Designing a helical minibinder against a Microbacterium tetratricopeptide repeat protein

The site on this tetratricopeptide repeat protein from Microbacterium poses a problem of mixed chemistry. Its helices present a broad nonpolar surface, rich in leucine, isoleucine and alanine, alongside acidic, basic and amide side chains. A binder must cover the greasy surface closely while giving any polar groups it buries a substitute for water.

Target sequence: MGQTVAALRPLLEKHPNDARVLFEVADAFDVSGEPALARIYYRRALDNGASGDLRRRCLLQLSATLSTLGLPAESGEAIAQAREEFPQSVAVGAFAALSLPAEGRRDAAIGSLIMLLTDLVTAEELVRYKPELRATAEYLISLDLATDR

Starting binder, a three-helix protein of 72 residues: SDKAERLLREAMKRLREAMRNPDEDIEGVIIGVVAGLIIALKLPGYEELREKLRKTNPEAAEEVEEILEEAN

In silico complex, binder last:
């Protein structure tokens, strides 16, 4: 884990503002148990022009790091940005669902993940379970909405 | 409750690891994570889902077993 950061140090020295290098350094810090440093480097990658798939991956990893740091409002902002920029991304949908428990919305997280599964599964041998799973997902989602009011 | 919270934490961990590997099939990982949650929480149809998943999507079935192992 520290070895990964050490391996990236020469690249970081040569390319201190390269968005890809900054993202890789952020990932290395996160894997090594340094989420506060990971947050800084994910932010720098975004500030230095991370775009396309790199930007999507950066926003998603940043959102998870922010949740680990106990910063759910900032995590929610990163997720909202990812959803706006990558509305068709299944990975963004999954990370958005998994950001909900930090907001006290565990039932909605489970329901949203089940809904993702029903959308992804096209194999005939699994299709018969979709109605039951979708009904369960809708129920779980409705519980959180009802309690919000 | 405690189990659901642990499972959601493991699911996030697995998805983050998958996002770090460019060769990983993200959709397959998501299927495995969600199927693992259904199986671990014993939601309707979980036994049949577990068996069918092993036959039709071995990659996702592997993710399910890892999630179940880590949750226990």
């Amino acid at each position: 884990m520290g070895q990964t950061v050490a391996a990236l140090r020469p690249l970081l020295e040569k390319h201190p503002n390269d968005a890809r290098v900054l993202f890789e350094v952020a990932d290395a810090f996160d894997v090594s148990g340094e989420p506060a440093l990971a947050r800084i480097y994910y932010r720098r990658a975004l500030d230095n022009g991370a775009s396309g798939d790199l930007r999507r991956r950066c926003l998603l990893q940043l959102s998870a790091t922010l949740s680990t740091l106990g910063l759910p409002a900032e995590s929610g902002e990163a997720i909202a940005q990812a959803r706006e920029e990558f509305p068709q991304s299944v990975a963004v949908g999954a990370f958005a669902a998994l950001s909900l428990p930090a907001e006290g919305r565990r039932d909605a997280a489970i329901g949203s993940l089940i809904m993702l599964l029903t959308d992804l599964v096209t194999a005939e041998e699994l299709v018969r379970y979709k109605p039951e799973l979708r009904a369960t997902a809708e129920y779980l989602i409705s519980l959180d909405l009802a309690t919000d009011r | 409750s405690d189990k659901a919270e642990r499972l959601l934490r493991e699911a996030m961990k697995r998805l983050r690891e998958a996002m770090r590997n460019p060769d990983e099939d993200i959709e397959g990982v998501i299927i495995g994570v969600v199927a693992g949650l259904i199986i671990a929480l014993k939601l309707p149809g979980y036994e049949e889902l577990r068996e069918k998943l092993r036959k039709t999507n071995p990659e996702a079935a592997e993710e399910v077993e890892e999630i179940l192992e880590e949750a226990n």

All structures and binding effects described here are computational predictions, with no experimental measurement behind them. In each round, a script makes one change to the binder, and the variant is compared with the running best, initially the starting design.

The first round makes the change A4→G, which is predicted to be harmful. Near the start of binder helix 1, alanine only grazes target I110, and glycine is similarly marginal against target R106. Binder L43 picks up target T136, so lost contacts explain little. Glycine's tendency to loosen helices is a plausible cause.

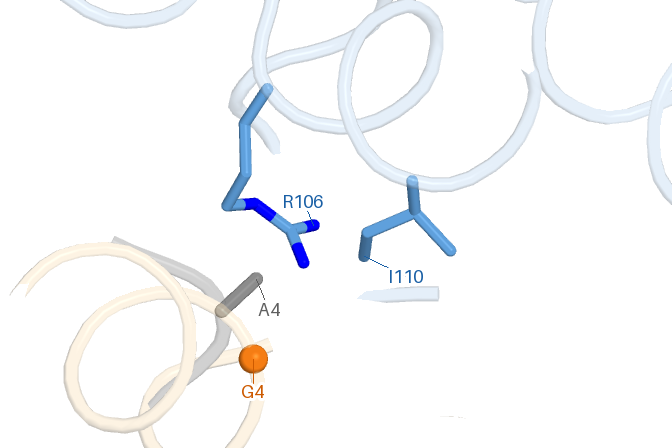
A4→G near target R106 and I110, with the old side chain in gray, the new one in orange and the target's residues in blue. Here and below, any dashes link polar atoms that lie close in one sampled model; the description keeps to bonds found in a majority of the models.

Next, E27→W brings a large predicted loss. The glutamate, on binder helix 2, rests against target L120, whereas the tryptophan variant cannot be placed reliably on the target. The bulky indole may not fit, but without a dependable structure the cause remains uncertain.

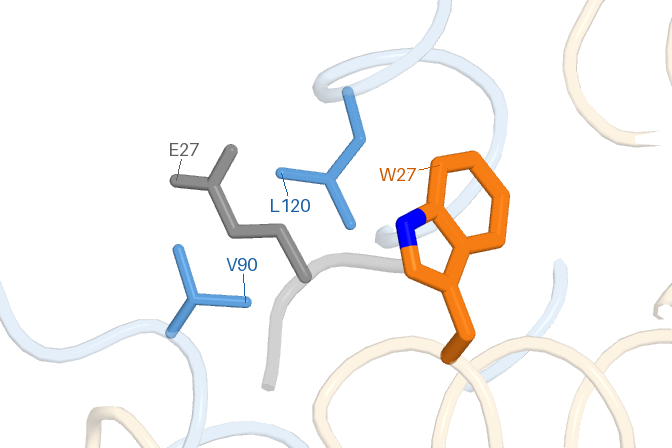
E27→W near target V90 and L120, with the variant laid onto the earlier design's pose.

R20→T is predicted to be strongly deleterious. From binder helix 1, the arginine lies against target V31 and forms salt bridges with target D27 and D30. The variant has no trustworthy binding arrangement. Threonine is short and uncharged, so it presumably cannot serve this acidic patch.

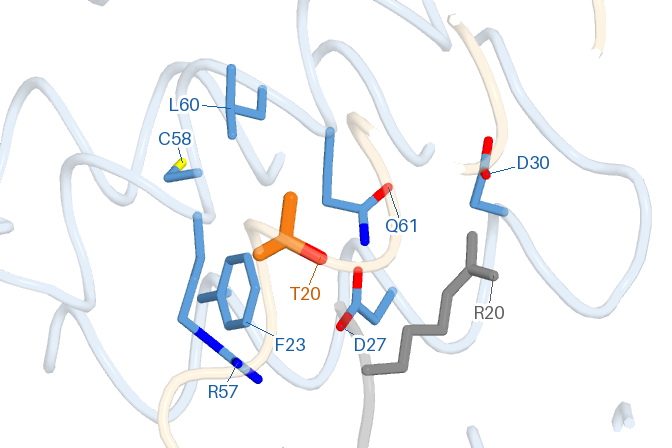
R20→T near target D27, D30, R57 and Q61, with the variant laid onto the earlier design's pose.

The change L8→I is predicted to be very damaging. Leucine on binder helix 1 nestles among target P101, R106, A109 and I110; isoleucine reaches only target L98 and P101. The binder moves, separating its M12 from target A64 and its E27 and I30 from target L120. Since these side chains are isomers, shape probably matters here as well as greasiness.

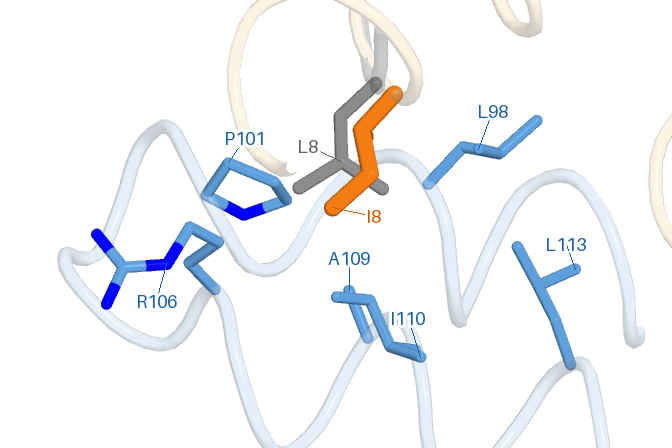
L8→I among target L98, P101, R106, A109 and I110.

With E27→I, the outcome is a large predicted loss. A nonpolar residue might seem a natural neighbor for target L120, which the glutamate touches, yet no convincing complex emerges. As tryptophan also fares badly, this binder position may need glutamate's charge or its flexible, unbranched stem.

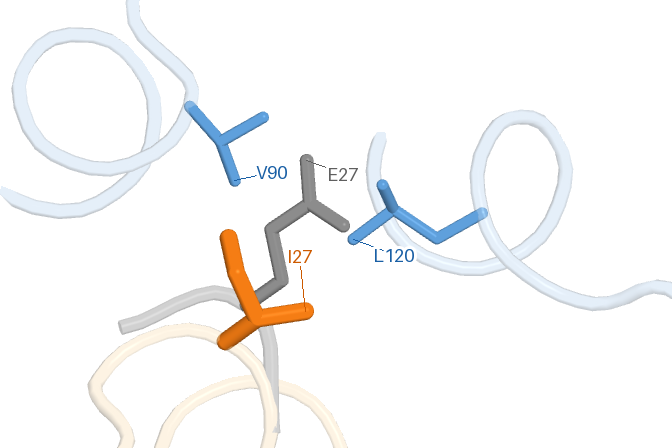
E27→I near target V90 and L120.

L8→H is predicted to be highly harmful. Histidine keeps contact with target P101 and hydrogen-bonds to the backbone of target L98, but gives up target R106, A109 and I110. The binder is displaced, gaining target V121 through its I31 while losing target A64 and L120 through M12, E27 and I30. The hydrogen bond appears a poor trade for leucine's nonpolar fit.

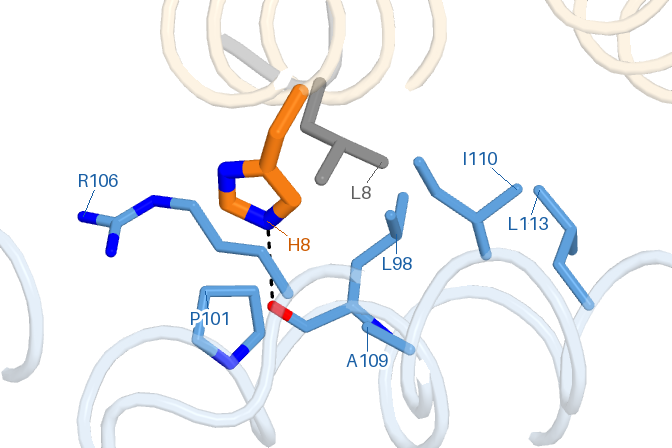
L8→H among target L98, P101, R106, A109 and I110.

A large predicted loss follows M19→H. The methionine, on binder helix 1, touches target R57 and F95, with a backbone hydrogen bond to R57. Histidine still touches both, adds target L60, and hydrogen-bonds instead to target R56 and Q61. However, binder M12 loses target A64 and F95, and binder R16 loses its backbone bond to Q61. Accommodating the ring seems to disturb more valuable neighbors.

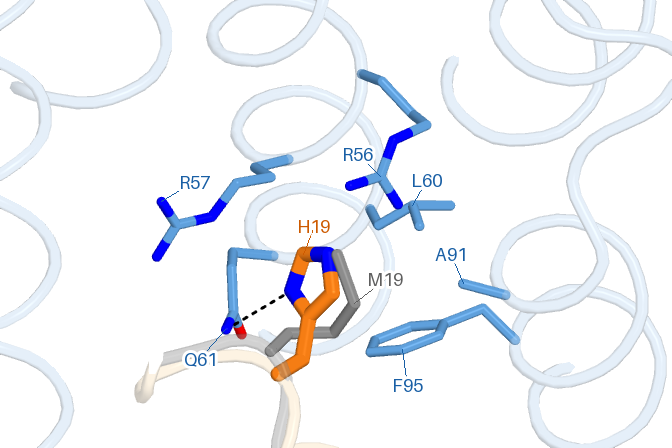
M19→H among target R56, R57, L60, Q61 and F95.

M12→F is predicted to be deleterious. On binder helix 1, both side chains meet target A64, F95 and L98, but the binder settles differently with phenylalanine. Its S1 gains a backbone hydrogen bond to target R106, while its A11 leaves target L98 and its E27 and I30 leave target L120. Flexible methionine probably fits where a rigid ring forces the helices to move.

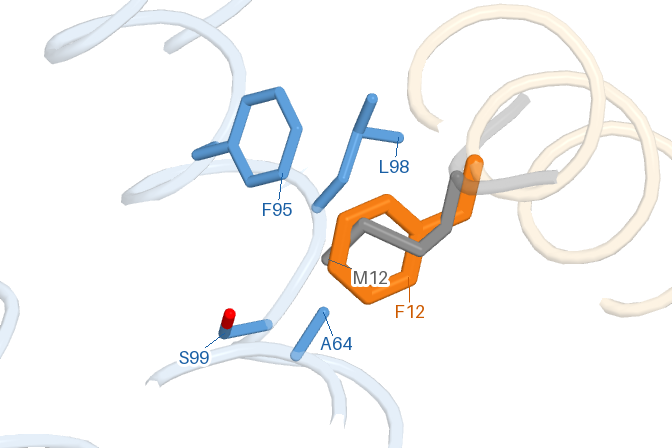
M12→F among target A64, F95, L98 and S99.

The change L8→A is predicted to be severely damaging. Alanine merely brushes target L98 and P101, vacating the space that leucine fills. The repositioned binder makes new contacts with target L60 and A91, but its helix 2 loses contacts with target L117 and L120. Together with isoleucine and histidine, this suggests that leucine's particular fit anchors the wider interface.

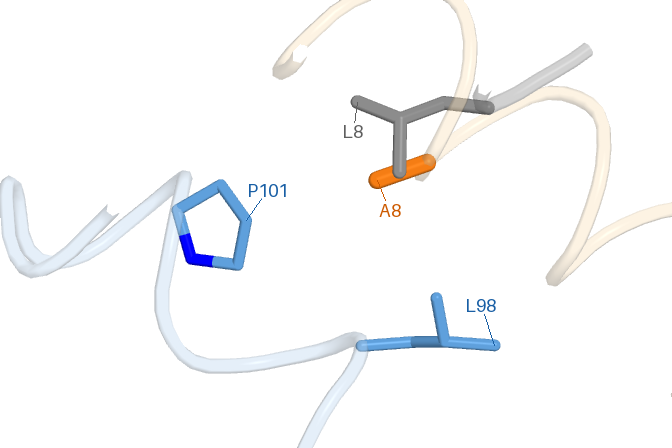
L8→A near target L98 and P101, with the old binder laid onto the new pose.

K52→R is predicted to be neutral, and the running best stays unchanged. The lysine, on binder helix 3, lies against target E125 and L126, close to the like charge of target R128. Arginine replaces these interactions with a hydrogen bond to the E125 backbone, apparently an even exchange.

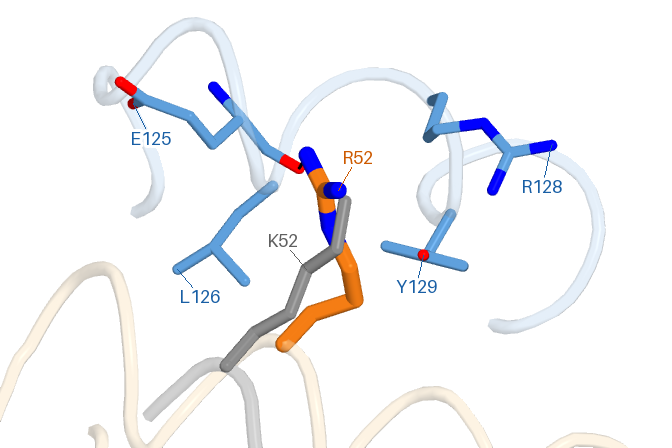
K52→R near target E125, L126, R128 and Y129.

L43→I is predicted to be beneficial and enters the running best. In the loop after binder helix 2, leucine makes only glancing contact with target I114 and T136, whereas isoleucine sits firmly against both. Its branching near the backbone seems to suit this surface, enough to outweigh binder L15 leaving target L98 and binder M19 losing its backbone bond to target R57.

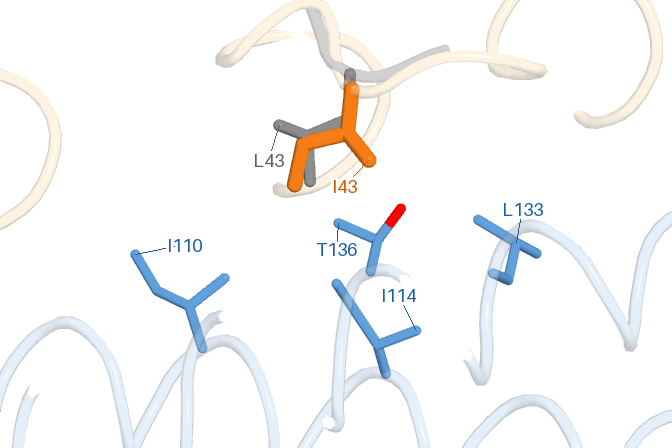
L43→I near target I110, I114, L133 and T136.

The next change, K52→A, gives a predicted gain and is carried forward. Alanine retains contact with target E125 and L126, gives up target Y129, and puts no positive charge beside target R128. Binder M19 recovers its backbone bond to target R57, while binder A4 loses touch with target R106. Relief of repulsion is a plausible explanation, consistent with the lack of benefit from arginine, which keeps the charge.

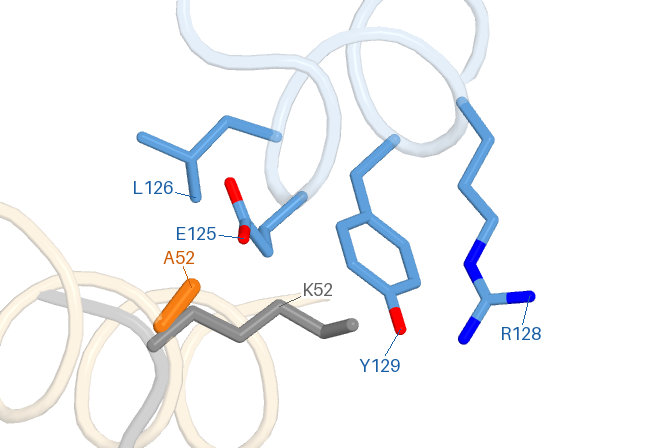
K52→A near target E125, L126, R128 and Y129.

M19→S is predicted to be harmless, but offers no gain and is not kept. Serine still touches target F95 and surrenders methionine's interactions with target R57. Binder R20 now makes a backbone hydrogen bond to R57, and binder A4 and L15 reach target R106 and A94, respectively. The position seems to accept a small side chain more readily than histidine's ring.

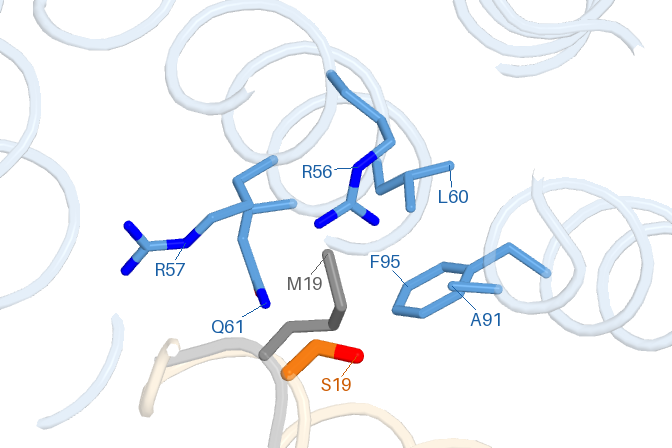
M19→S near target R57, L60, Q61 and F95.

R16→P produces a large predicted loss. Arginine on binder helix 1 forms a salt bridge with target D30 and hydrogen bonds with target Q61 and T65. Proline keeps only the nonpolar contacts with target A64 and F95, and binder M12 also loses F95. Erasing the polar network and inserting a residue that distorts helices probably both contribute.

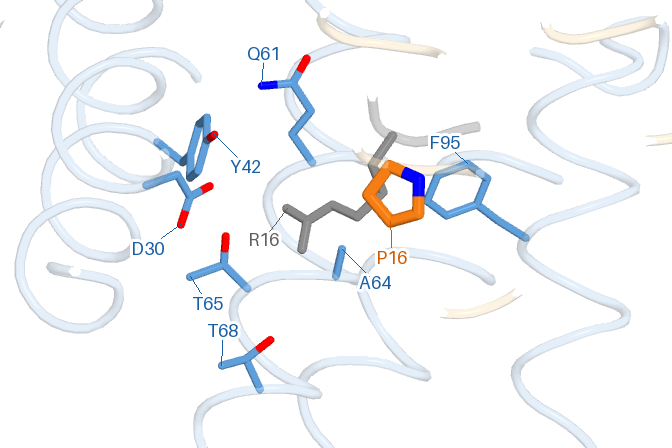
R16→P among target D30, Q61, A64, T65 and F95.

The change I31→R is predicted to be strongly harmful. Isoleucine on binder helix 2 covers target L117, L120 and V121. Arginine offers only a hydrogen bond to the L120 backbone, and binder E27 also loses contact with that leucine. The likely cost is leaving a greasy patch poorly covered, with a charge beside it.

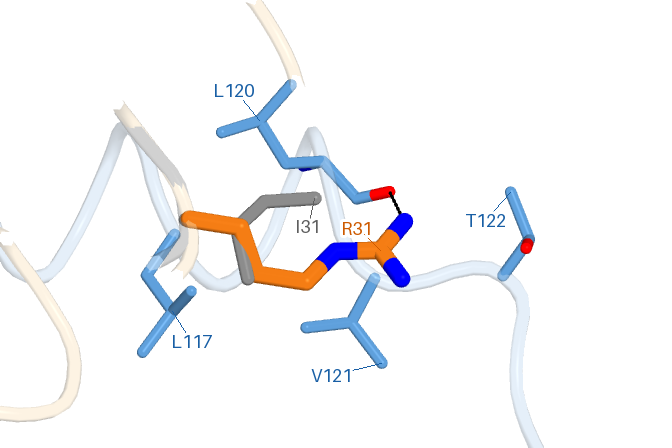
I31→R near target L117, L120 and V121.

L49→M is predicted to be damaging. Leucine on binder helix 3 touches target L126, and methionine keeps this contact while extending to target L117. The contacts do not account for the outcome, although ordering a more flexible side chain could carry a cost.

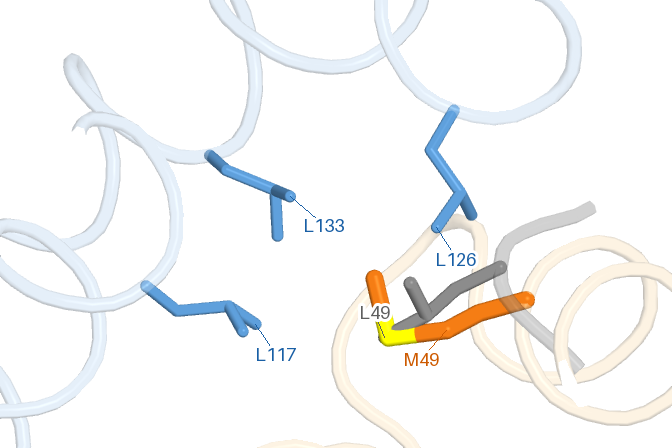
L49→M near target L117, L126 and L133.

V29→A is predicted to be advantageous and joins the running best. Neither residue at this position on binder helix 2 engages the target consistently, and the only difference in contacts is that binder A11 leaves target L98. The benefit may therefore arise within the binder, since alanine favors a helix more than valine does.

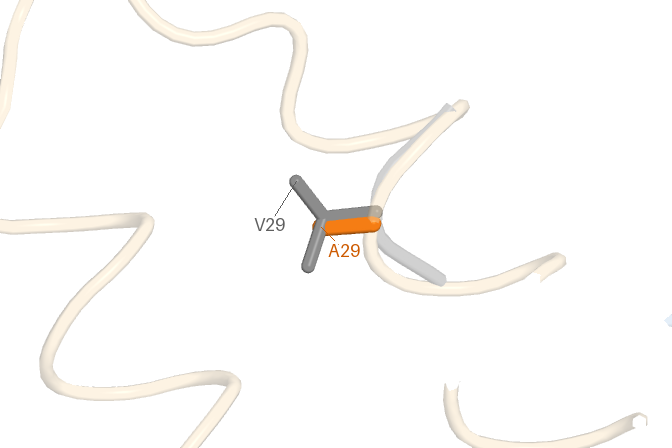
V29→A, with no target residue close enough to be drawn.

The change A4→L results in a predicted loss. Alanine now touches target R106, and leucine adds target I110, while binder A11 regains target L98. However, binder L8 and L37 both lose I110, and binder M12 loses target A64. The larger side chain appears to displace established contacts. Given the glycine result, alanine may offer a useful balance of small size and helix stability.

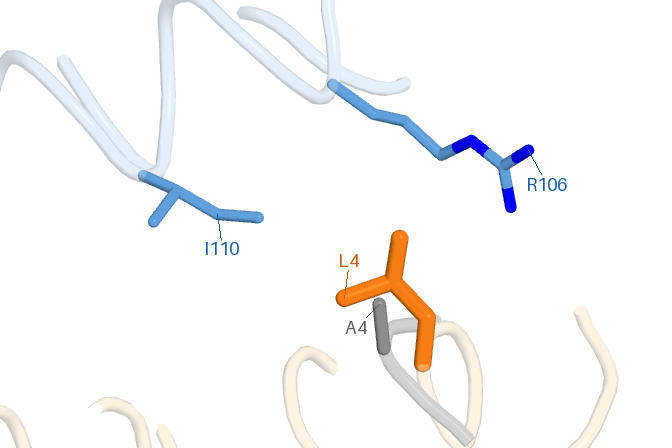
A4→L near target R106 and I110.

The best design overall carries L43→I, K52→A and V29→A, which together give a large predicted gain over the start and a confidently modelled interface.

Final binder sequence: SDKAERLLREAMKRLREAMRNPDEDIEGAIIGVVAGLIIALKIPGYEELREALRKTNPEAAEEVEEILEEAN

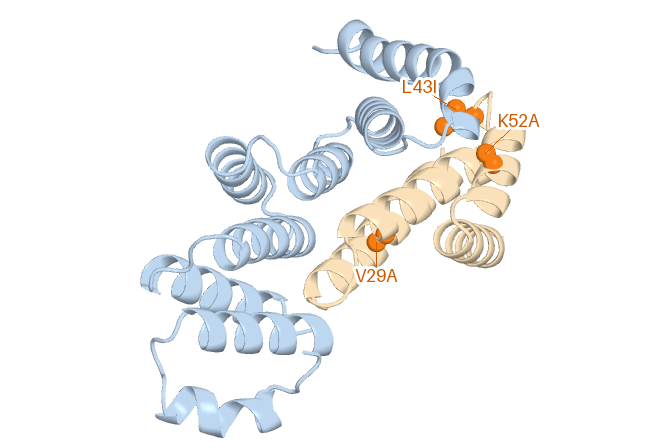
The whole final complex, with the target in pale blue, the binder in pale orange and the side chains that differ from the start as orange spheres.

For this target, the predictions favor closely fitted nonpolar side chains supported by arginines at the acidic patch. On binder helix 1, position 8 prefers leucine among target P101, R106, A109 and I110, and position 12 prefers methionine to phenylalanine against target A64, F95 and L98. Binder R16 supplies the polar network with target D30, Q61 and T65, with binder R20 also pairing with D30. Position 19 accepts methionine or serine, and position 4 does best with alanine.

Further along the binder, the predictions favor glutamate at 27 beside target V90 and L120, isoleucine at 31 over target L117, L120 and V121, and isoleucine at 43 against target I114 and T136. Binder I30, V34 and I38 extend this nonpolar face, though they are untested. Leucine is preferred at 49, and alanine both at 52, near target R128, and at 29, off the interface. The features to avoid are glycine or proline in helix 1, rings at 12, 19 or 27, polar replacements for the nonpolar anchors, and additional contacts made at the expense of those already holding the binder in place.